Designing a nanobody against the UPF0102 protein DRI71_00315

The site considered here, on the UPF0102 protein DRI71_00315 from Bacteroidota, poses a problem of mixed chemistry. A helix displays glutamates beside aliphatic side chains, and the neighbouring strand and loops add aromatic rings and exposed backbone. A binder must cover the nonpolar surface while compensating any polar groups it removes from water. All structures and binding effects described here are computed predictions, not experimental findings.

Target sequence: MINRKRIGDRGEDNAVNFLLANGYEVLQRNFRFGRGEVDIIAQKSEILVFIEVKTRKNTNYGYPETFLSEPQQERIHLAAEEYVIQNKWQGNIRFDIISILWDADTSNFEHFEDAF

Starting nanobody: QVQLVETGGGLVQPGGSLRLSCTASGFTYIILRMTWYRQAPGKQRELVAVIYGHRGRTNYTDSVRGRFTISRDNTKNMVYLQMNSLKPEDTAVYYCNVYRSDSWGQGTQVTVSS

Backbone model:
């Protein structure tokens, strides 16, 4: 019997594979601290990247800022602040969105670097 | 040791402007968020404005939105607060801080007198 995964969970696994294929090292997933939450923490070269994954069912085009509400952005920033403190990170950081269009026969990835 | 130094306060007439500055030093990690708070006599310290280090995203408490502008210099861990159209209710000691800092500076007094 095949266990059913939520669309969001499968999307996150696919985002990780996408990142690995593009030369990222995935450091942590589903990092949480208090109200803070971020889907993926990765690194490429000397940039620490905090990534939120959004699975969409349509082709609505929008600017990256419209993918996340202000409260969602705040939760990600809170998680990032705790992570950099715990790891004493002093390098560059970036906040990205990976948008996965889930439509019928294809999974299309859009990687919005420096999205918020 | 973490140090926060606020400057730029003073006495100003209603409708006037001031620019506050803050330096933050002694941190062993990148500072993602810098904030301005204020405290009027007999009141609790309240959030005024926040700026994030990466893209400079900002937010403001409603009473100052449109009148105050927060900005920062990431290379120096400096944050600024441009205060325009000042009102008597803006009178307070202004402090900057960072997330999870237990240290506070002396603050800088802003007095708006009618």
């Amino acid at each position: 019997m095949i266990n059913r995964k939520r669309i969001g969970d499968r999307g996150e696994d696919n985002a990780v594979n996408f990142l690995l294929a593009n030369g990222y090292e995935v450091l942590q997933r589903n990092f949480r601290f208090g109200r803070g939450e971020v889907d993926i923490i990765a690194q490429k070269s000397e940039i620490l990247v905090f990534i939120e994954v959004k699975t969409r069912k349509n082709t609505n085009y929008g600017y990256p800022e419209t993918f996340l509400s202000e409260p969602q952005q705040e939760r990600i920033h809170l998680a990032a602040e705790e992570y950099v403190i715990q790891n004493k990170w002093q390098g560059n950081i970036r906040f990205d969105i990976i948008s996965i269009l889930w439509d019928a026969d294809t999974s299309n990835f859009e990687h919005f670097e420096d999205a918020f | 040791q973490v140090q926060l130094v606020e400057t730029g306060g003073g006495l100003v007439q209603p409708g006037g402007s001031l620019r506050l500055s803050c330096t933050a030093s002694g941190f062993t990690y990148i500072i993602l968020r810098m904030t301005w708070y204020r405290q009027a006599p007999g009141k609790q310290r309240e959030l005024v404005a926040v700026i994030y280090g990466h893209r400079g995203r900002t937010n403001y408490t409603d009473s100052v939105r449109g009148r105050f502008t927060i900005s920062r210099d990431n290379t120096k861990n400096m944050v600024y607060l441009q205060m325009n159209s000042l009102k008597p209710e803006d009178t307070a000691v202004y402090y900057c801080n960072v997330y999870r800092s237990d240290s506070w500076g002396q603050g800088t007094q802003v007095t708006v007198s009618s």

Numbering is sequential along each chain and follows no antibody scheme. Each variant is made from, and compared with, the best design so far, called the reference.

1. Tyr29Arg yields a binder predicted to grip the target far less firmly than the starting reference. In CDR1, Tyr29 rests against target Ile85 and Lys88, whereas the variant has no reliable binding pose. A flexible cation is probably a poor substitute for a ring beside an isoleucine and a like-charged lysine.

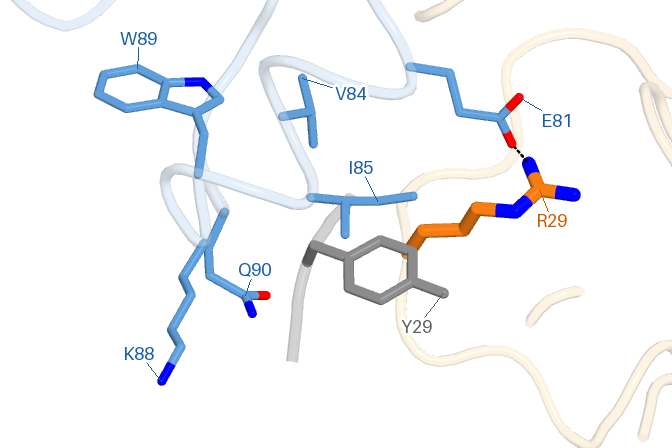
Tyr29Arg, with the old side chain gray, the new one orange, and target residues including Ile85 and Lys88 blue. Throughout, dashed lines are the polar contacts of just the one model drawn; the text follows the consensus of the predictions, so the two can differ.

2. The predicted affinity conferred by Arg100Asn trails far behind that of the reference. Arg100, in CDR3, touches target Phe33 and Ile85 and forms a salt bridge with Glu82. The variant cannot be placed with confidence, perhaps because asparagine has neither the reach nor the charge for these contacts.

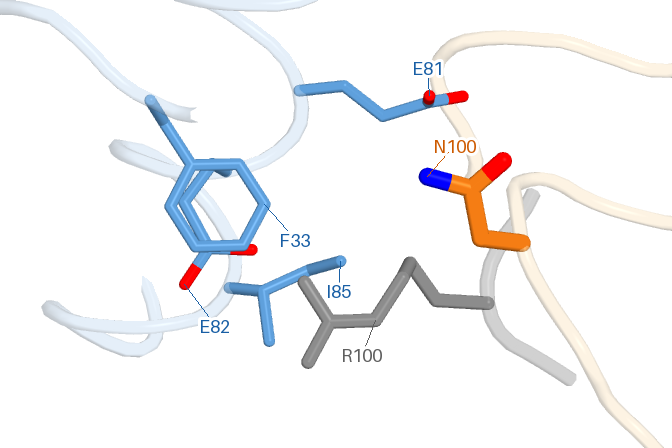
Arg100Asn with target Phe33, Glu82 and Ile85.

3. The Ile30Trp variant is modelled to engage the target far less strongly than the reference. Ile30, in CDR1, lies against target Val84 and Gln90 and makes a backbone-to-backbone hydrogen bond with Trp89. No convincing pose emerges with tryptophan, whose bulk may keep the backbones apart.

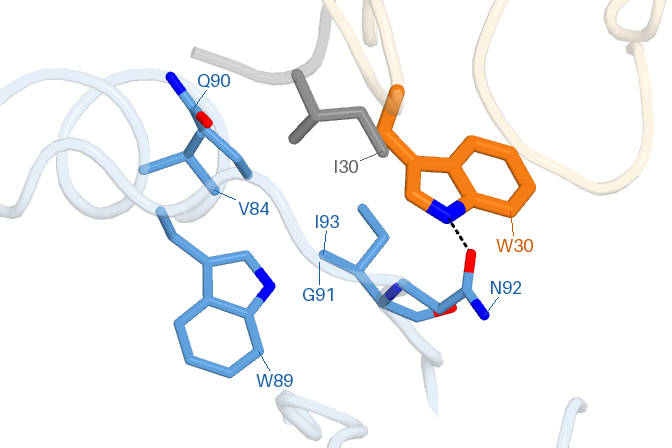
Ile30Trp with target Val84, Trp89 and Gln90.

4. If we introduce Arg55Asn, we see tighter predicted binding, and this variant becomes the reference. Arg55, in CDR2, forms a salt bridge with target Asp114, hydrogen-bonds to its backbone and contacts Ala115 and Phe116. Asparagine merely grazes Phe116. Binder Tyr52, His54 and Arg57 also lose polar interactions with target Glu74, Asp114 and Glu70, respectively. These losses do not explain the improvement.

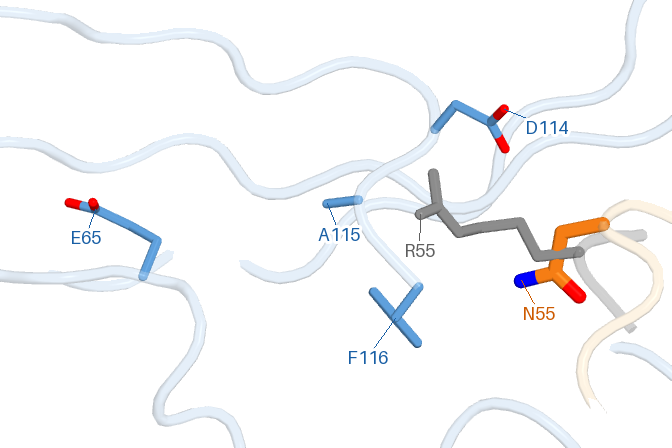
Arg55Asn with target Asp114, Ala115 and Phe116.

5. It would seem that Ile30Trp, now tried alongside Asn55, leaves predicted affinity far lower. Ile30 here contacts target Val84, Trp89 and Gln90 and keeps its backbone hydrogen bond. Tryptophan again gives no dependable pose, suggesting a local problem of size in both backgrounds.

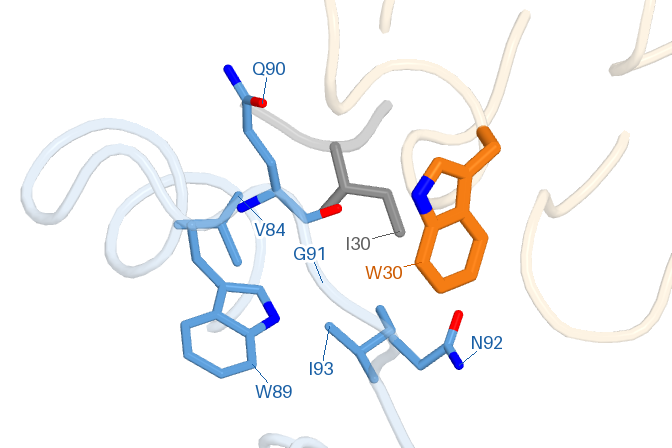
Ile30Trp overlaid on the reference pose, with target Val84, Trp89 and Gln90.

6. Tyr29Ile is expected to leave the nanobody binding far less tightly. The reference tyrosine spans target Val84, Ile85 and Lys88, while the variant's placement is uncertain. Since both a cation and an aliphatic group fare poorly, the broad aromatic ring probably matters more than hydrophobicity alone.

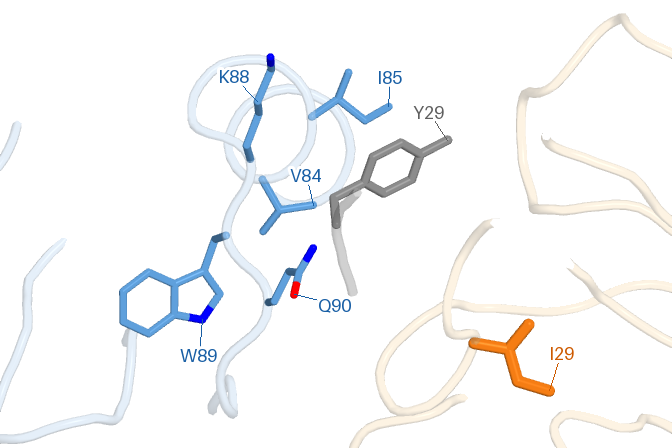
Tyr29Ile overlaid on the reference pose, with target Val84, Ile85 and Lys88.

7. Tyr99Ile yields a binder with a far weaker computed grip. Tyr99, in CDR3, covers Leu78, Glu81 and Ile85 on successive turns of the target helix. The variant lacks a credible pose, plausibly because a short, branched side chain cannot span that distance.

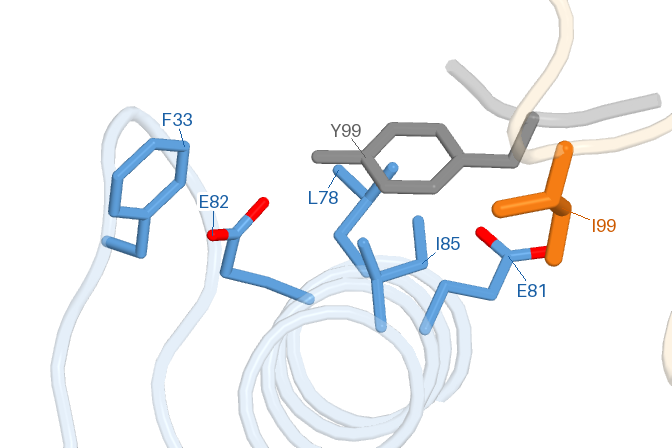
Tyr99Ile overlaid on the reference pose, with target Leu78, Glu81 and Ile85.

8. The modelled affinity conferred by Tyr52His falls far below that of the reference. Both side chains at this CDR2 position lean on target His77, so the contacts leave the loss unexplained. The smaller, more polar imidazole may make a poorer packing partner.

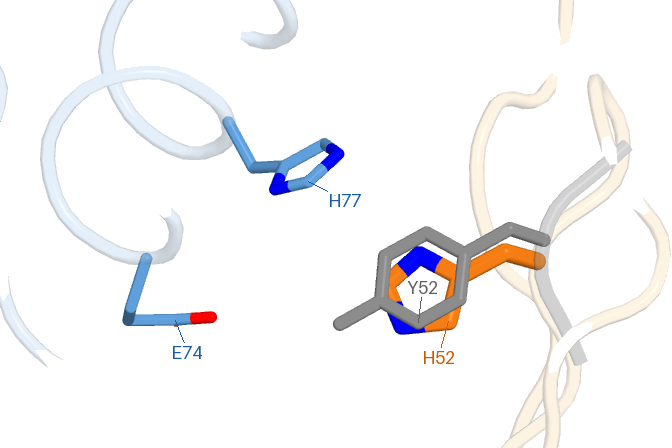
Tyr52His with target Glu74 and His77.

9. The Tyr52Gln variant is predicted to engage the target far less strongly. The ring that meets target His77 is gone, and no trustworthy pose remains. Together with the histidine result, this suggests that hydrogen-bonding capacity cannot replace tyrosine's larger aromatic surface.

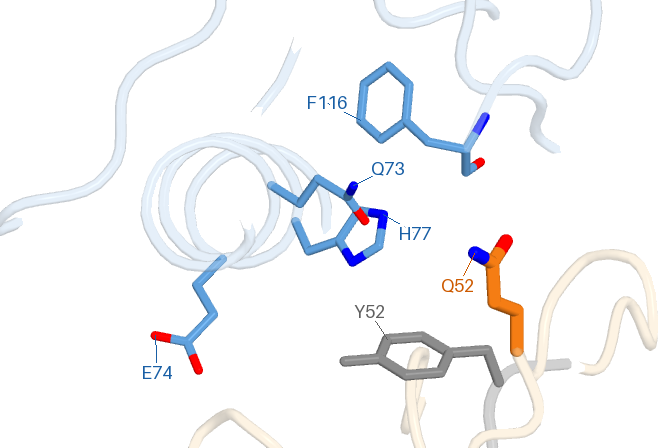
Tyr52Gln with target Gln73, Glu74 and His77.

10. If we introduce Leu32Ile, the predicted binding tightens, and the change joins Asn55 in a new reference. This CDR1 residue keeps its contacts with target Ala80, Glu81, Val84 and Ile93 and adds Phe95. Target Ile93 meanwhile gains contact with binder Ile30 and loses it with binder His54. Branching nearer the backbone appears to fit the same nonpolar volume better between helix and strand.

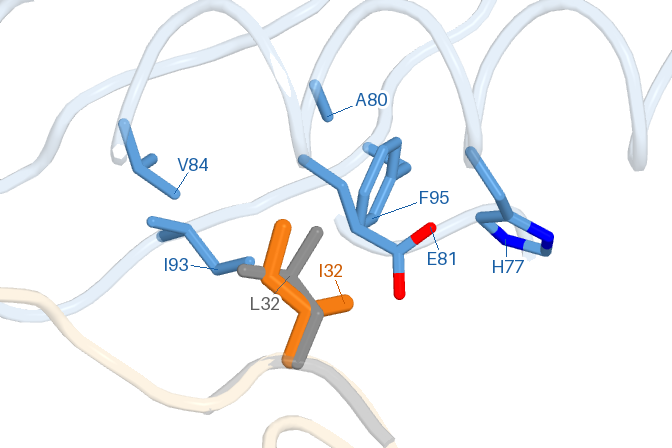
Leu32Ile with target Ala80, Val84, Ile93 and Phe95.

11. It would seem that the reversion Asn55Arg leaves computed affinity far lower. Asn55 only brushes target Asp114 and Phe116, yet restoring arginine leaves no reliable pose. This agrees with the earlier preference for asparagine, but the cause is unclear, since the starting design accommodates arginine.

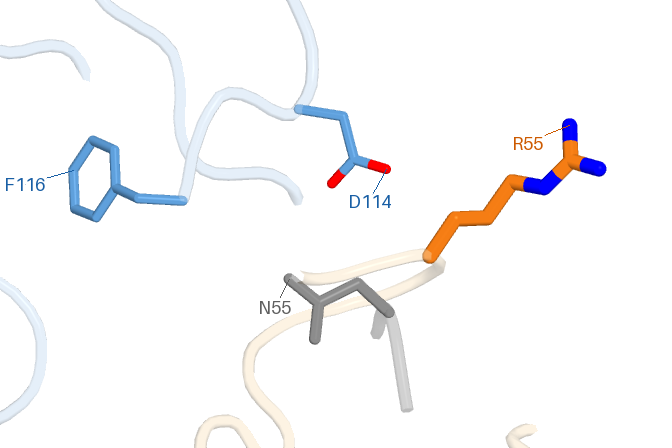
Asn55Arg with target Asp114 and Phe116.

12. Arg57Ile is expected to leave the nanobody binding about as tightly, and the reference retains arginine. Arg57, in CDR2, only skims target Gln73 and Phe116, and isoleucine makes no persistent contact. The position appears peripheral in this background.

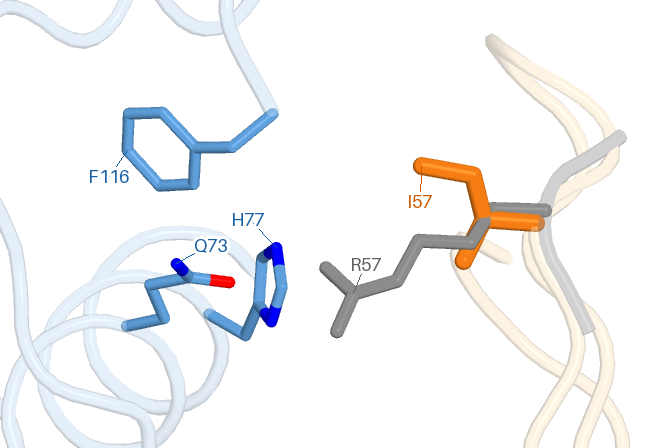
Arg57Ile with target Gln73, His77 and Phe116.

13. Arg33Lys yields a binder predicted to hold the target far less firmly. In CDR1, Arg33 forms salt bridges with target Glu74 and Glu81, whereas lysine pairs only with Glu74. Binder His54 also displaces Ile30 as a contact of target Ile93. Charge alone seems insufficient: the broad guanidinium group probably links the glutamates in a way that an ammonium group cannot.

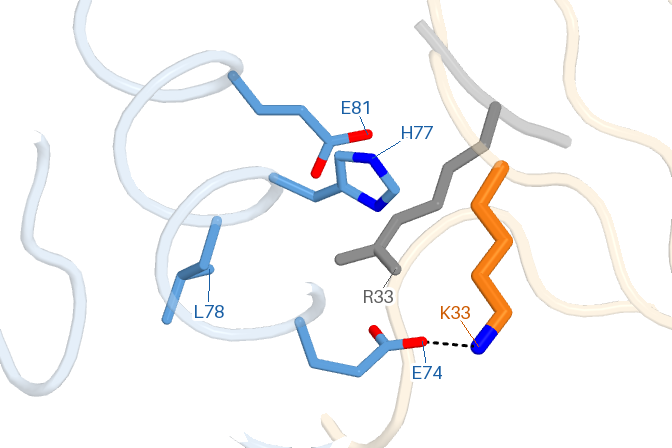
Arg33Lys with target Glu74 and Glu81.

14. The computed affinity conferred by His54Leu falls far short of the reference's. His54, in CDR2, contacts target Phe95 and Phe116 and hydrogen-bonds to the latter's backbone. Leucine cannot make that bond and touches target Ile93 instead. Elsewhere, binder Tyr29 and Ile32 lose target Lys88 and Phe95, respectively, binder Asn55 settles against Phe116, and the backbone hydrogen bond to target Gln90 passes from binder Thr28 to Phe27. Histidine may therefore help position the wider interface.

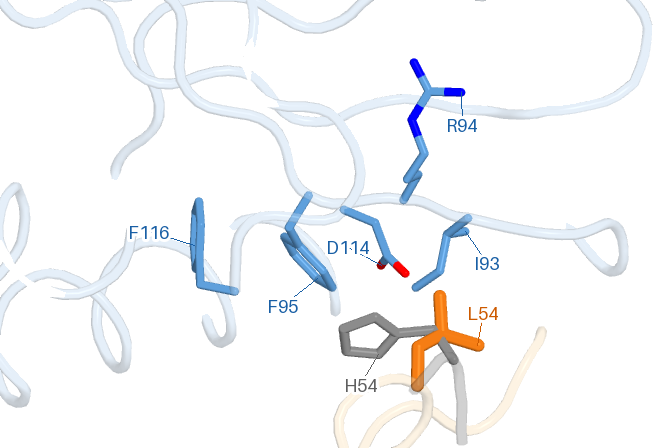
His54Leu with target Ile93, Phe95 and Phe116.

15. The Tyr52Arg variant is modelled to engage the target far less strongly. Arginine keeps the contact with target His77 and adds a salt bridge to Glu70 and a hydrogen bond to Gln73, but the pose shifts. Binder Ile32 gains target His77, and binder Arg33 gains a salt bridge to Glu70 and packing against Glu74. Binder Thr28 loses its bond to target Gln90, however, and Tyr29 leaves target Val84 and Lys88. The new interactions apparently cannot repay this disturbance of CDR1.

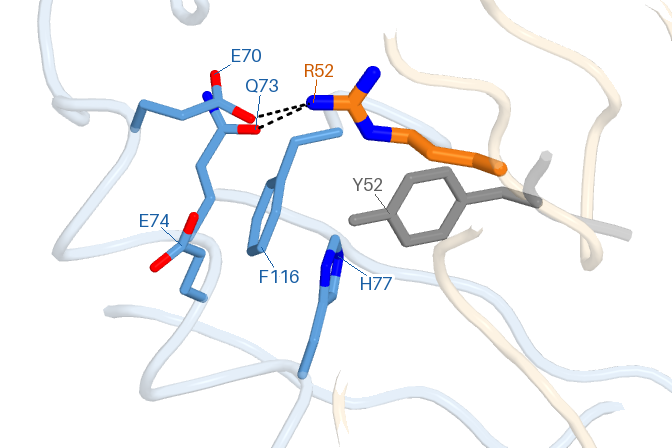
Tyr52Arg with target Glu70, Gln73 and His77.

16. If we introduce Ile32Val, we see far looser predicted binding. Valine retains target Glu81 and Ile93 but loses Ala80, Val84 and Phe95, and binder Ile30 loses its contact with Ile93. Removing a single carbon probably leaves this nonpolar patch underfilled.

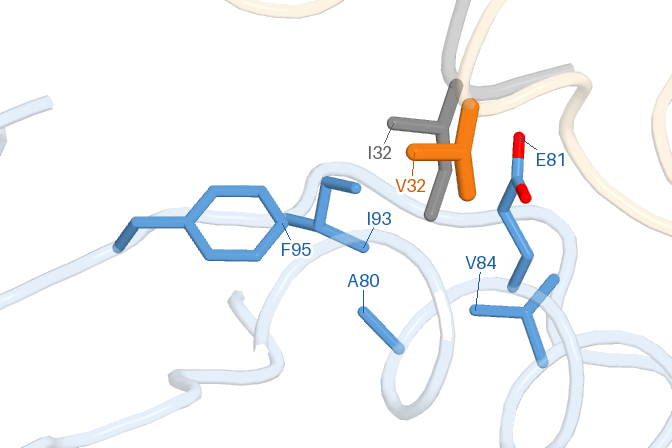
Ile32Val with target Ala80, Val84, Ile93 and Phe95.

The best design overall carries Leu32Ile and Arg55Asn. It is predicted to bind far better than the starting nanobody, although confidence in its modelled interface is only moderate.

Final nanobody: QVQLVETGGGLVQPGGSLRLSCTASGFTYIIIRMTWYRQAPGKQRELVAVIYGHNGRTNYTDSVRGRFTISRDNTKNMVYLQMNSLKPEDTAVYYCNVYRSDSWGQGTQVTVSS

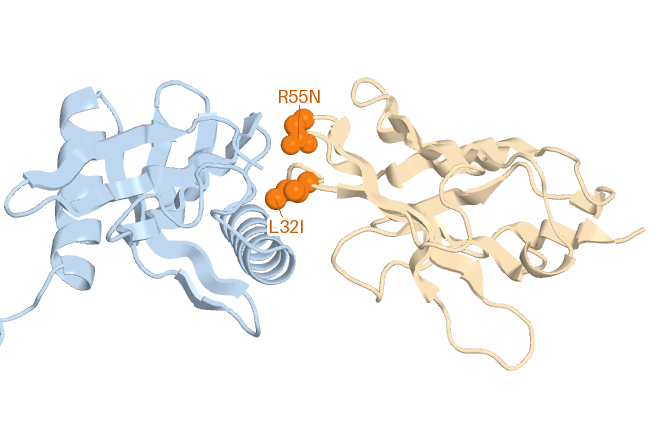
The final complex, with the target pale blue, the binder pale orange and the changed side chains, Ile32 and Asn55, as orange spheres.

The predictions favor closely fitted aliphatic side chains over the target's Val84, Ile93 and Phe95: isoleucine rather than tryptophan at binder position 30, and isoleucine rather than leucine or valine at 32. Along the target helix, they favor tyrosines at binder positions 29, 52 and 99, and an arginine at 33 that pairs with both target Glu74 and Glu81. Binder His54 supplies a ring that also hydrogen-bonds to the target backbone. Binder Arg100 is preferred to asparagine in the starting design, although its only final contact is target Ile85.

At the binder's margins, position 55 does better with asparagine than arginine, and 57 accepts arginine or isoleucine. The predictions argue against replacing the interface rings, assuming that similar side chains are interchangeable, and adding salt bridges at the expense of CDR1 packing.